# Substitutions in a nanobody directed at an eL8/eL30/eS12/Gadd45 domain protein

The target is a ribosomal protein eL8/eL30/eS12/Gadd45 domain-containing protein from Bacillales.

Target sequence: MKNDQWMSLLGLAARARKMISGEELVVKEIRNGKAKLVILAQDASHNTEKKITDKCKFYKVPLFKVEDRYLLGQAIGKDARVTVAVLDEGFAKKLQTLLD

Starting nanobody, numbered sequentially rather than by an antibody scheme: AVQLQASGGGFVQPGGSLRLSCAASGFTSSTYYVGWFRQAPGKEREFVSAIFLDDGTTYYADSVKGRFTISRDNSKNTVYLQMNSLRAEDTATYYCAASFNTLIERFINGRVRYWGQGTQVTVSS

Predicted starting complex, target first:
């Protein structure tokens, strides 16, 4: 797994304000078509995982999982984050390549 | 660690049946696809069937619809492929595969992260 590469790119997306984090905000951006890719920590609660997965499946948004919330939070300069949405197609396409 | 263990392959006459099993371990939830691909000698690997373990939604390649049935056990640790009315063209190595990605189109196209060892199915008279 290429942890350093996807984390660096997600960090750039965060600094460019091309991503958001937090369960409710991610769901909102999935529903309105602005989320181009969603990342979910594997240690998210069952309820969060099911909600995010169901929304991504329904709205046809790519979903990828990463090891844990601390790794995901670290990538965007935060302590812990269970889920983020990338709002820019360019960042999203590159991240998919690194996360595949 | 995620592991997929496929079994149940064998030799069968045309018109016969086989049941493949895929035991999945190392997953922390059921919100993922498990399915089957196959590869005949000299051909590219192709999608056969998939199930989304959480809700039981199933998908089939056109070439197997009506003949193959994918299912899961109550524990959602094992997925089965019941193969009926087998034909010579079903001869292939069958691979169990799994993916967290929620887009079935990516699964069908083989964009899956986890692969099991193959099990041979041979249909011959």
């Amino acid at each position: 797994m290429k942890n350093d590469q996807w984390m660096s790119l997600l960090g750039l997306a965060a600094r460019a304000r091309k991503m958001i984090s937090g369960e409710e905000l991610v769901v909102k951006e999935i529903r309105n078509g602005k989320a181009k890719l969603v990342i979910l920590a594997q240690d998210a609660s069952h309820n969060t995982e099911k909600k995010i997965t169901d929304k991504c499946k329904f709205y046809k948004v790519p979903l990828f999982k990463v090891e844990d919330r601390y790794l995901l939070g670290q990538a965007i300069g935060k302590d812990a984050r269970v889920t983020v949405a990338v709002l820019d197609e360019g960042f999203a396409k590159k991240l998919q390549t690194l996360l595949d | 660690a995620v592991q997929l263990q496929a079994s149940g392959g064998g030799f069968v006459q045309p018109g016969g049946s086989l049941r493949l099993s895929c035991a999945a371990s190392g997953f922390t939830s059921s919100t993922y696809y498990v399915g089957w691909f196959r590869q005949a000698p000299g051909k590219e690997r192709e999608f056969v069937s998939a199930i989304f373990l959480d809700d039981g939604t199933t998908y089939y390649a056109d070439s197997v619809k009506g003949r193959f049935t994918i299912s899961r056990d109550n524990s959602k640790n094992t997925v089965y492929l019941q193969m009926n009315s087998l034909r010579a063209e079903d001869t292939a190595t069958y691979y169990c595969a799994a993916s967290f990605n929620t887009l079935i189109e990516r699964f069908i196209n083989g964009r899956v992260r986890y692969w099991g060892q193959g099990t041979q199915v041979t249909v011959s008279s």

All structures and binding effects described here are computed, and would need to be confirmed by experiment.

## 1. S29K and F52I

Given S29K in CDR1 and F52I in CDR2, the nanobody is predicted to bind the target worse. Neither this design nor the starting sequence can be placed reliably on the target, so contacts offer no explanation. The starting sequence remains the current lead.

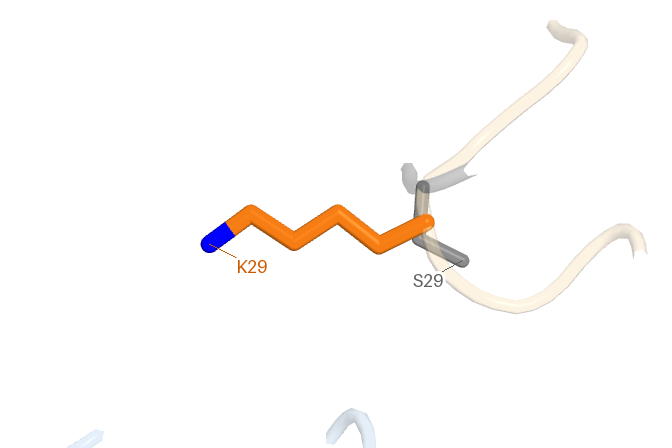
S29K, with the old binder overlaid on the new pose, the old side chain gray and the new orange; target residues, blue elsewhere, are too distant to draw. Only one of the repeated predictions is pictured each time, with dashes for its possible hydrogen bonds; the text goes by what most predictions agree on, which may be fewer bonds.

## 2. D54G and R106T

Under D54G in CDR2 and R106T in CDR3, predicted affinity moves downward. Both substitutions remove a charge, but the binding mode remains too uncertain to show whether either charge has a partner.

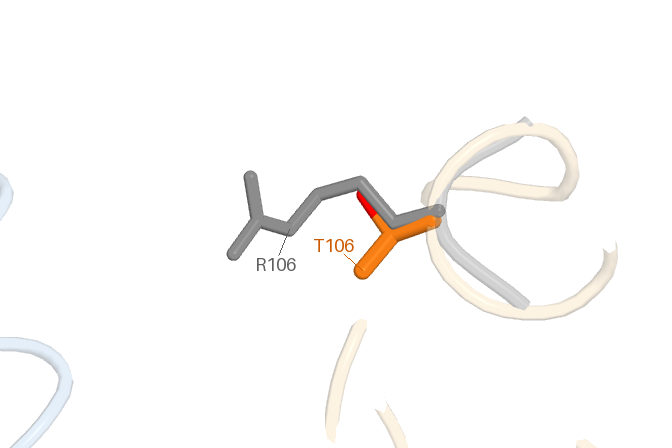
R106T, with the old binder overlaid on the new pose and no target residue within drawing range.

## 3. T31S and F52L

The expected effect of T31S in CDR1 and F52L in CDR2 is detrimental. The binder gives up a methyl group and an aromatic ring, again without a dependable structure to interpret.

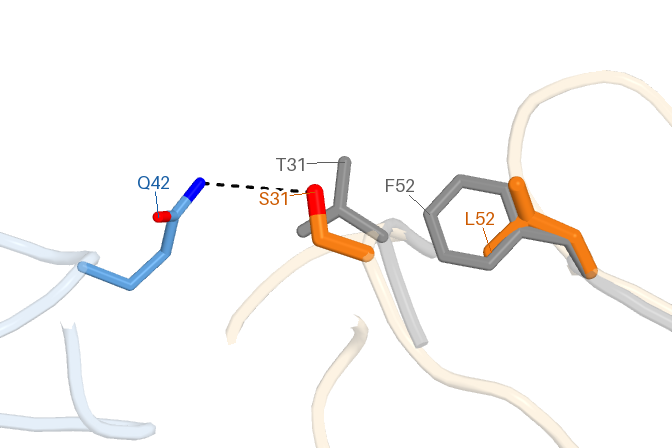
T31S and F52L with target Q42, the old binder overlaid on the new pose.

## 4. F52N and L103F

Combining F52N in CDR2 with L103F in CDR3 is a predicted setback, and the pose stays unresolved. Every replacement of binder F52 so far removes its ring and fares worse, hinting that aromaticity matters, although none is tested alone.

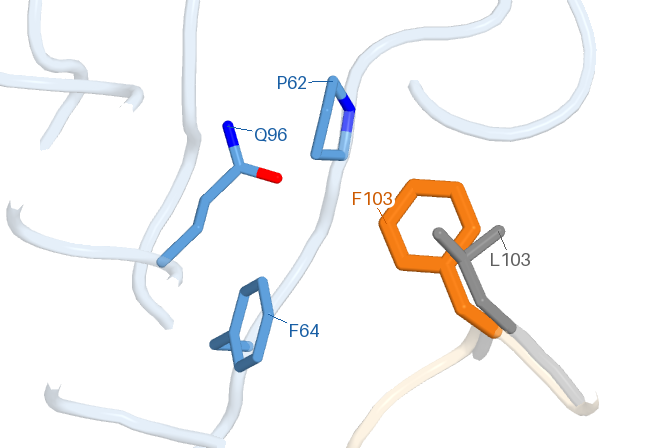
L103F with target P62, F64 and Q96, the old binder overlaid on the new pose.

## 5. Y33T and D55F

Y33T in CDR1 and D55F in CDR2 are predicted to weaken binding. One loop loses an aromatic residue and the other gains one, but no reliable contacts account for the result.

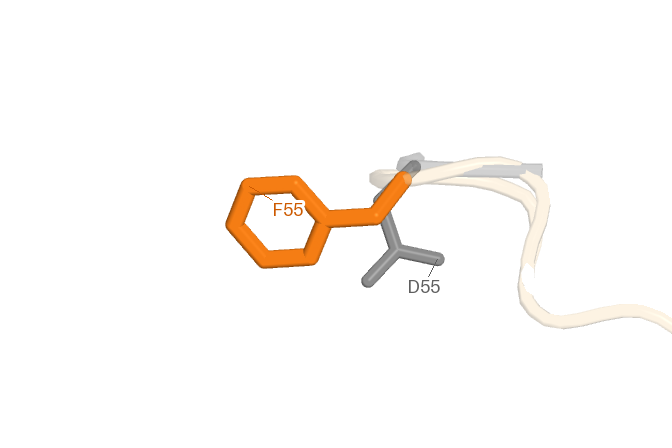
D55F, with the old binder overlaid on the new pose and no target residue near enough to show.

## 6. F52Y and N109D

The variant with F52Y in CDR2 and N109D in CDR3 is modelled as a better binder than the current lead, and replaces it. A credible pose emerges, with binder Y52 resting against target K57, while binder D109 makes no stable contact. Tyrosine keeps a ring that can lie along lysine's aliphatic stem and adds a hydroxyl suited to a polar surface. This makes F52Y a plausible contributor, though its effect is not isolated.

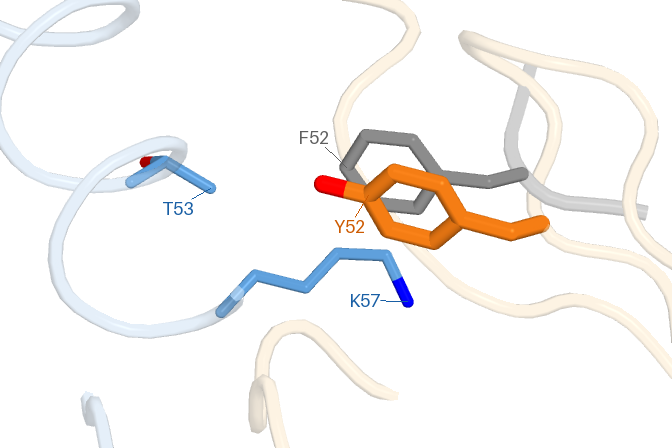
F52Y beside target T53 and K57.

## 7. F100E and T102V

With F100E and T102V, both in CDR3, the nanobody is predicted to bind better. Like the phenylalanine it replaces, binder E100 lies against target K65, but it adds a hydrogen bond to target Q42, and its charge may complement the lysine. Binder V102 gives up threonine's hydrogen bond to the target V61 backbone while staying packed against C56, K57 and L63, a largely nonpolar setting that may suit valine. Both substitutions are carried forward.

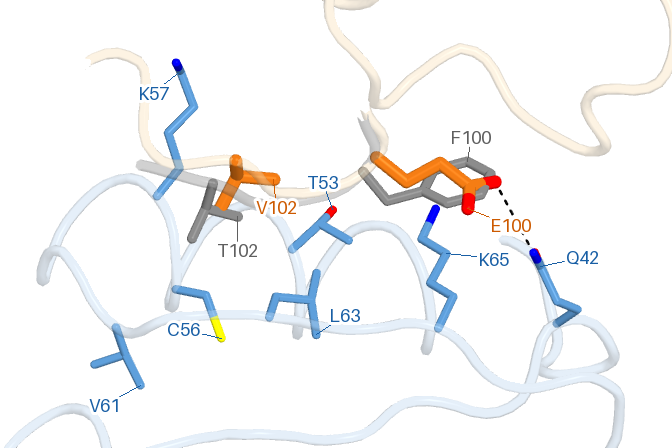
T102V and F100E among target Q42, T53, C56, K57, V61, L63 and K65.

## 8. D54Q and E105K

Under D54Q in CDR2 and E105K in CDR3, computed affinity falls. Binder D54 forms a salt bridge with target K50 but also sits near the like-charged target D54; glutamine only grazes these residues, removing attraction and repulsion together. At binder position 105, a marginal contact with target K60 disappears, and the new positive charge may be unwelcome near that lysine.

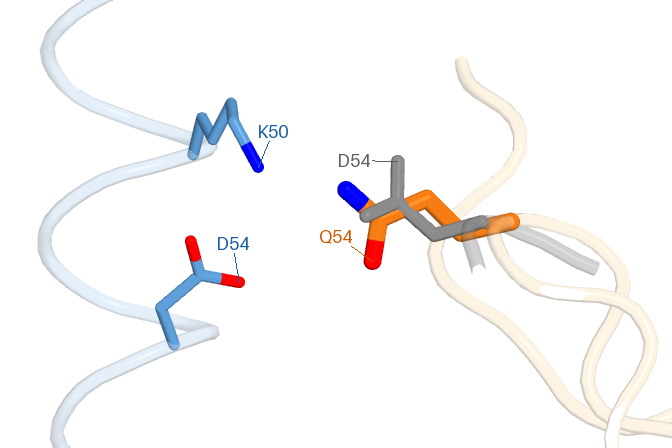
Binder D54Q beside target K50 and D54.

## 9. Y52L and R113N

The predicted effect of Y52L in CDR2 and R113N in CDR3 is strongly detrimental. In the current lead, Y52 lies against target K57 and R113 hydrogen-bonds to the target L99 backbone. The variant has no trustworthy pose, perhaps because leucine lacks the flat ring, asparagine lacks arginine's reach, or both.

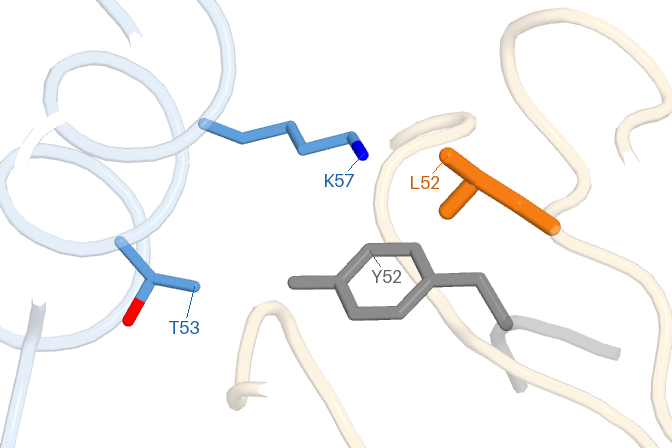
Y52L beside target T53 and K57.

## 10. T28Y and L103W

T28Y in CDR1 with L103W in CDR3 is expected to be a major setback. Binder T28 hydrogen-bonds to target Q42, and binder L103 fits against the target loop of K60, V61 and P62. With both enlarged, the complex is no longer modelled reliably, suggesting that at least one site tolerates bulk poorly.

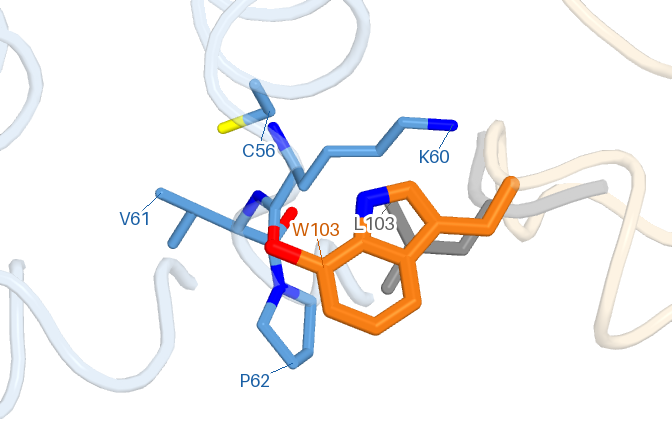
L103W beside target C56, K60, V61 and P62.

## 11. Y33Q and D55W

Y33Q in CDR1 and D55W in CDR2 are expected to weaken binding. Where the aspartate had no lasting contact, binder W55 packs against target D54, K57 and F58 and hydrogen-bonds to that D54. The binder's own D54 gains a salt bridge to target K57. However, hydrogen bonds are lost from binder positions 33, 106 and 113 to target K57, Q96 and the L99 backbone, respectively. The local gains apparently fail to offset these losses.

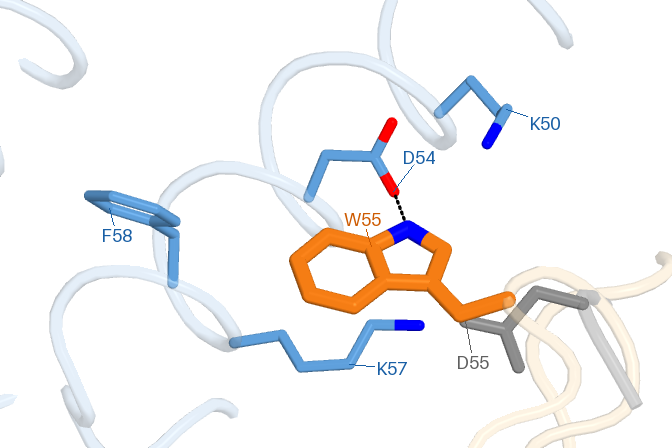
D55W with target K50, D54, K57 and F58.

## 12. L103Y and R113W

The CDR3 variant carrying L103Y and R113W is modelled as a far worse binder than the current lead, with no convincing pose. Bulky rings replace both the leucine against target K60 to P62 and the arginine reaching the target L99 backbone. Either could spoil the fit.

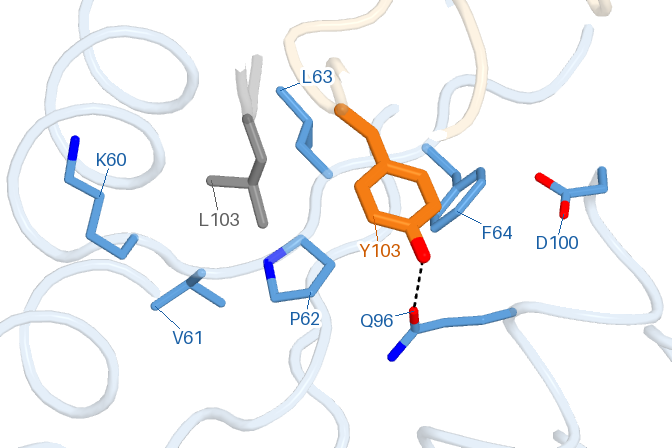
L103Y with target K60, V61, P62, L63, F64, Q96 and D100.

## 13. S29E and R106N

Given S29E in CDR1 and R106N in CDR3, the nanobody is expected to bind worse. Binder S29 hydrogen-bonds to target E49 and K65, whereas glutamate only brushes them, possibly repelled by E49. Shortening binder R106 removes its hydrogen bond to target Q96 and its salt bridge with D100. The pose also shifts: binder S30 and Y32 gain hydrogen bonds to target K65, and Y32 meets target T53, while binder T31 loses its hydrogen bonds to E49 and K65 and its packing against T53.

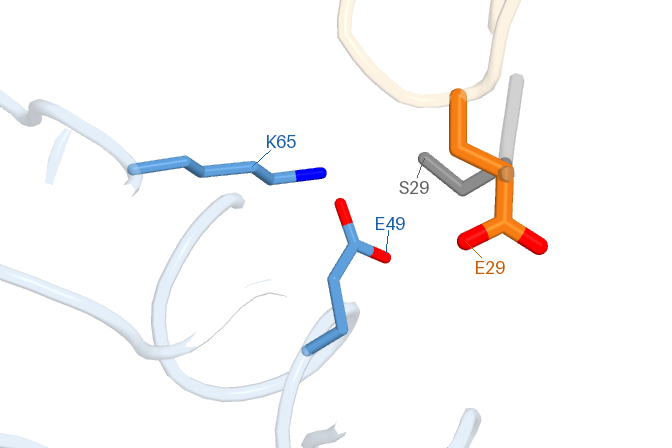
S29E beside target E49 and K65.

## 14. V34I and D54A

Under V34I in CDR1 and D54A in CDR2, predicted affinity moves upward, and both join the current lead. Neither new residue touches the target consistently, so contacts explain little. Alanine sacrifices the salt bridge to target K50 but may relieve repulsion from target D54. Glycine and glutamine also remove that charge in designs that fare worse, so the accompanying substitutions, or alanine itself, may make the difference.

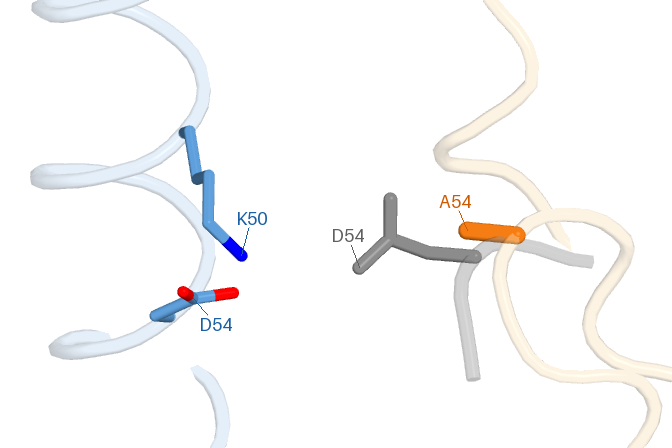
Binder D54A beside target K50 and D54.

## 15. Y33N and L103D

The computed effect of Y33N in CDR1 and L103D in CDR3 is severely detrimental, and the pose becomes uncertain. Asparagine is probably too short to reproduce tyrosine's hydrogen bond to target K57, while aspartate puts a charge where leucine covers target K60, V61 and P62.

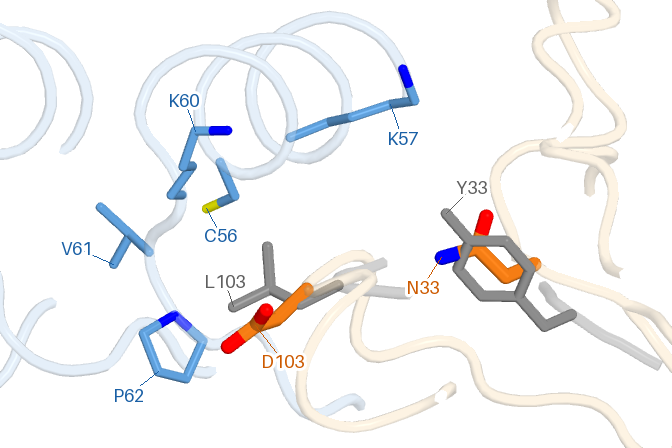
L103D and Y33N with target C56, K57, K60, V61 and P62.

## 16. T31R and E100Q

T31R in CDR1 with E100Q in CDR3 is predicted to be a large setback, leaving no dependable pose. Binder T31 nestles against target E49 and T53 and hydrogen-bonds to E49 and K65, a setting that arginine may overcrowd. Binder E100 engages target Q42 and K65, and neutralizing it could remove an attraction to the lysine.

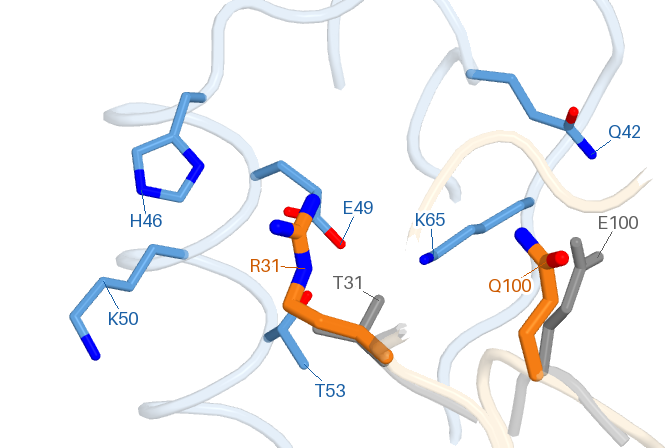
T31R and E100Q overlaid on the earlier pose, with target Q42, H46, E49, K50, T53 and K65.

## 17. N101Y and V102Y

N101Y and V102Y in CDR3 are predicted to weaken binding greatly. In the current lead, N101 hydrogen-bonds to the target L63 backbone and V102 sits against target C56, K57 and L63. The variant cannot be placed with confidence, plausibly because adjacent tyrosines are too large for so close an approach.

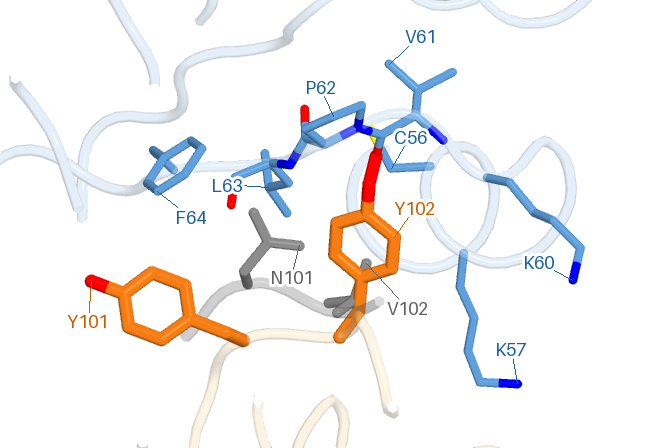
V102Y and N101Y with target C56, K57 and K60 through F64.

## 18. T31S and N101S

The variant with T31S in CDR1 and N101S in CDR3 is modelled as a better binder and becomes the current lead. Binder S31 keeps the hydrogen bond to target E49 and the packing against T53, but loses the bond to K65. Binder S101 loses the hydrogen bond to the target L63 backbone and only skims V61 and L63. Meanwhile, binder T28 regains a hydrogen bond to target Q42 that the preceding lead lacks. Smaller side chains may let the loops settle, though the contacts do not clearly explain the gain. T31S also appears in the unfavorable design 3, so its own contribution is uncertain.

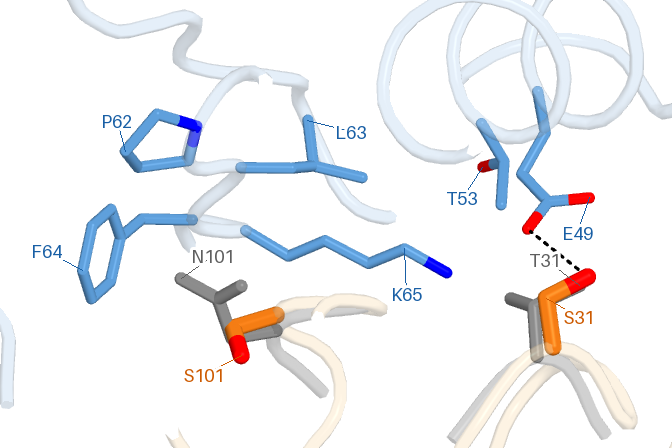
T31S and N101S with target E49, T53 and P62 through K65.

## 19. G110N and R111H

With G110N and R111H in CDR3, the nanobody is predicted to bind worse. Binder position 110 has no persistent contact before or after. Binder H111 hydrogen-bonds to target D100, where arginine only grazes Q96 and D100, but binder R113 loses its hydrogen bond to the target K65 backbone. Replacing the flexible glycine may alter the loop's shape.

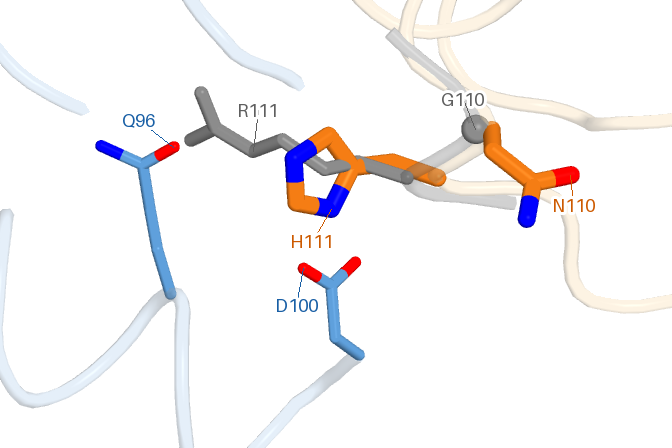
R111H and G110N with target Q96 and D100.

## What the predictions favor

Design 18 is the best overall, carrying T31S, V34I, F52Y, D54A, F100E, N101S, T102V and N109D. It is predicted to bind far better than the starting nanobody, with moderate confidence in its interface.

Final sequence: AVQLQASGGGFVQPGGSLRLSCAASGFTSSSYYIGWFRQAPGKEREFVSAIYLADGTTYYADSVKGRFTISRDNSKNTVYLQMNSLRAEDTATYYCAASESVLIERFIDGRVRYWGQGTQVTVSS

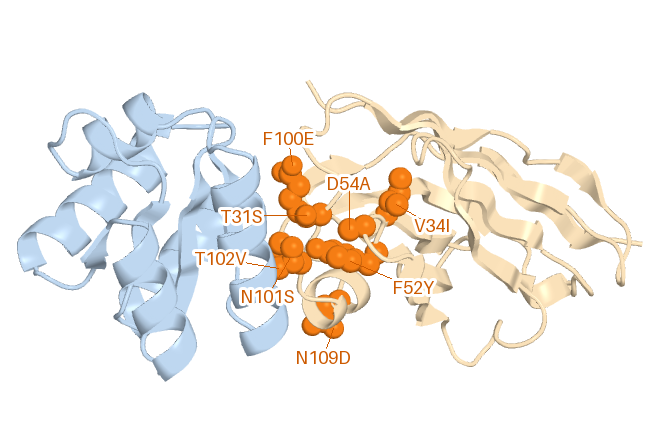
The final complex, with the target pale blue, the binder pale orange and side chains that differ from the start as orange spheres.

In CDR1, the predictions favor small hydroxyl-bearing residues: T28 toward target Q42, and S29 and S31 toward target E49. Tyrosines at binder positions 33 and 52 engage the target's helical K57.

In CDR3, they favor an acidic E100 beside target Q42 and K65, a small residue at 101, and aliphatic V102 and L103 against target C56, K57 and K60 to L63. Long, basic side chains complete the interface, with binder R106 reaching target F64, Q96 and D100, and binder R113 reaching the backbone of target K65 and L99.

They disfavor designs that remove the rings at binder positions 33 or 52, replace the arginines at 106 or 113, add bulk at 28, 31 or 101 to 103, or put acidic residues at 29 or 103. Because every substitution is assessed in a pair, each of these preferences remains an inference.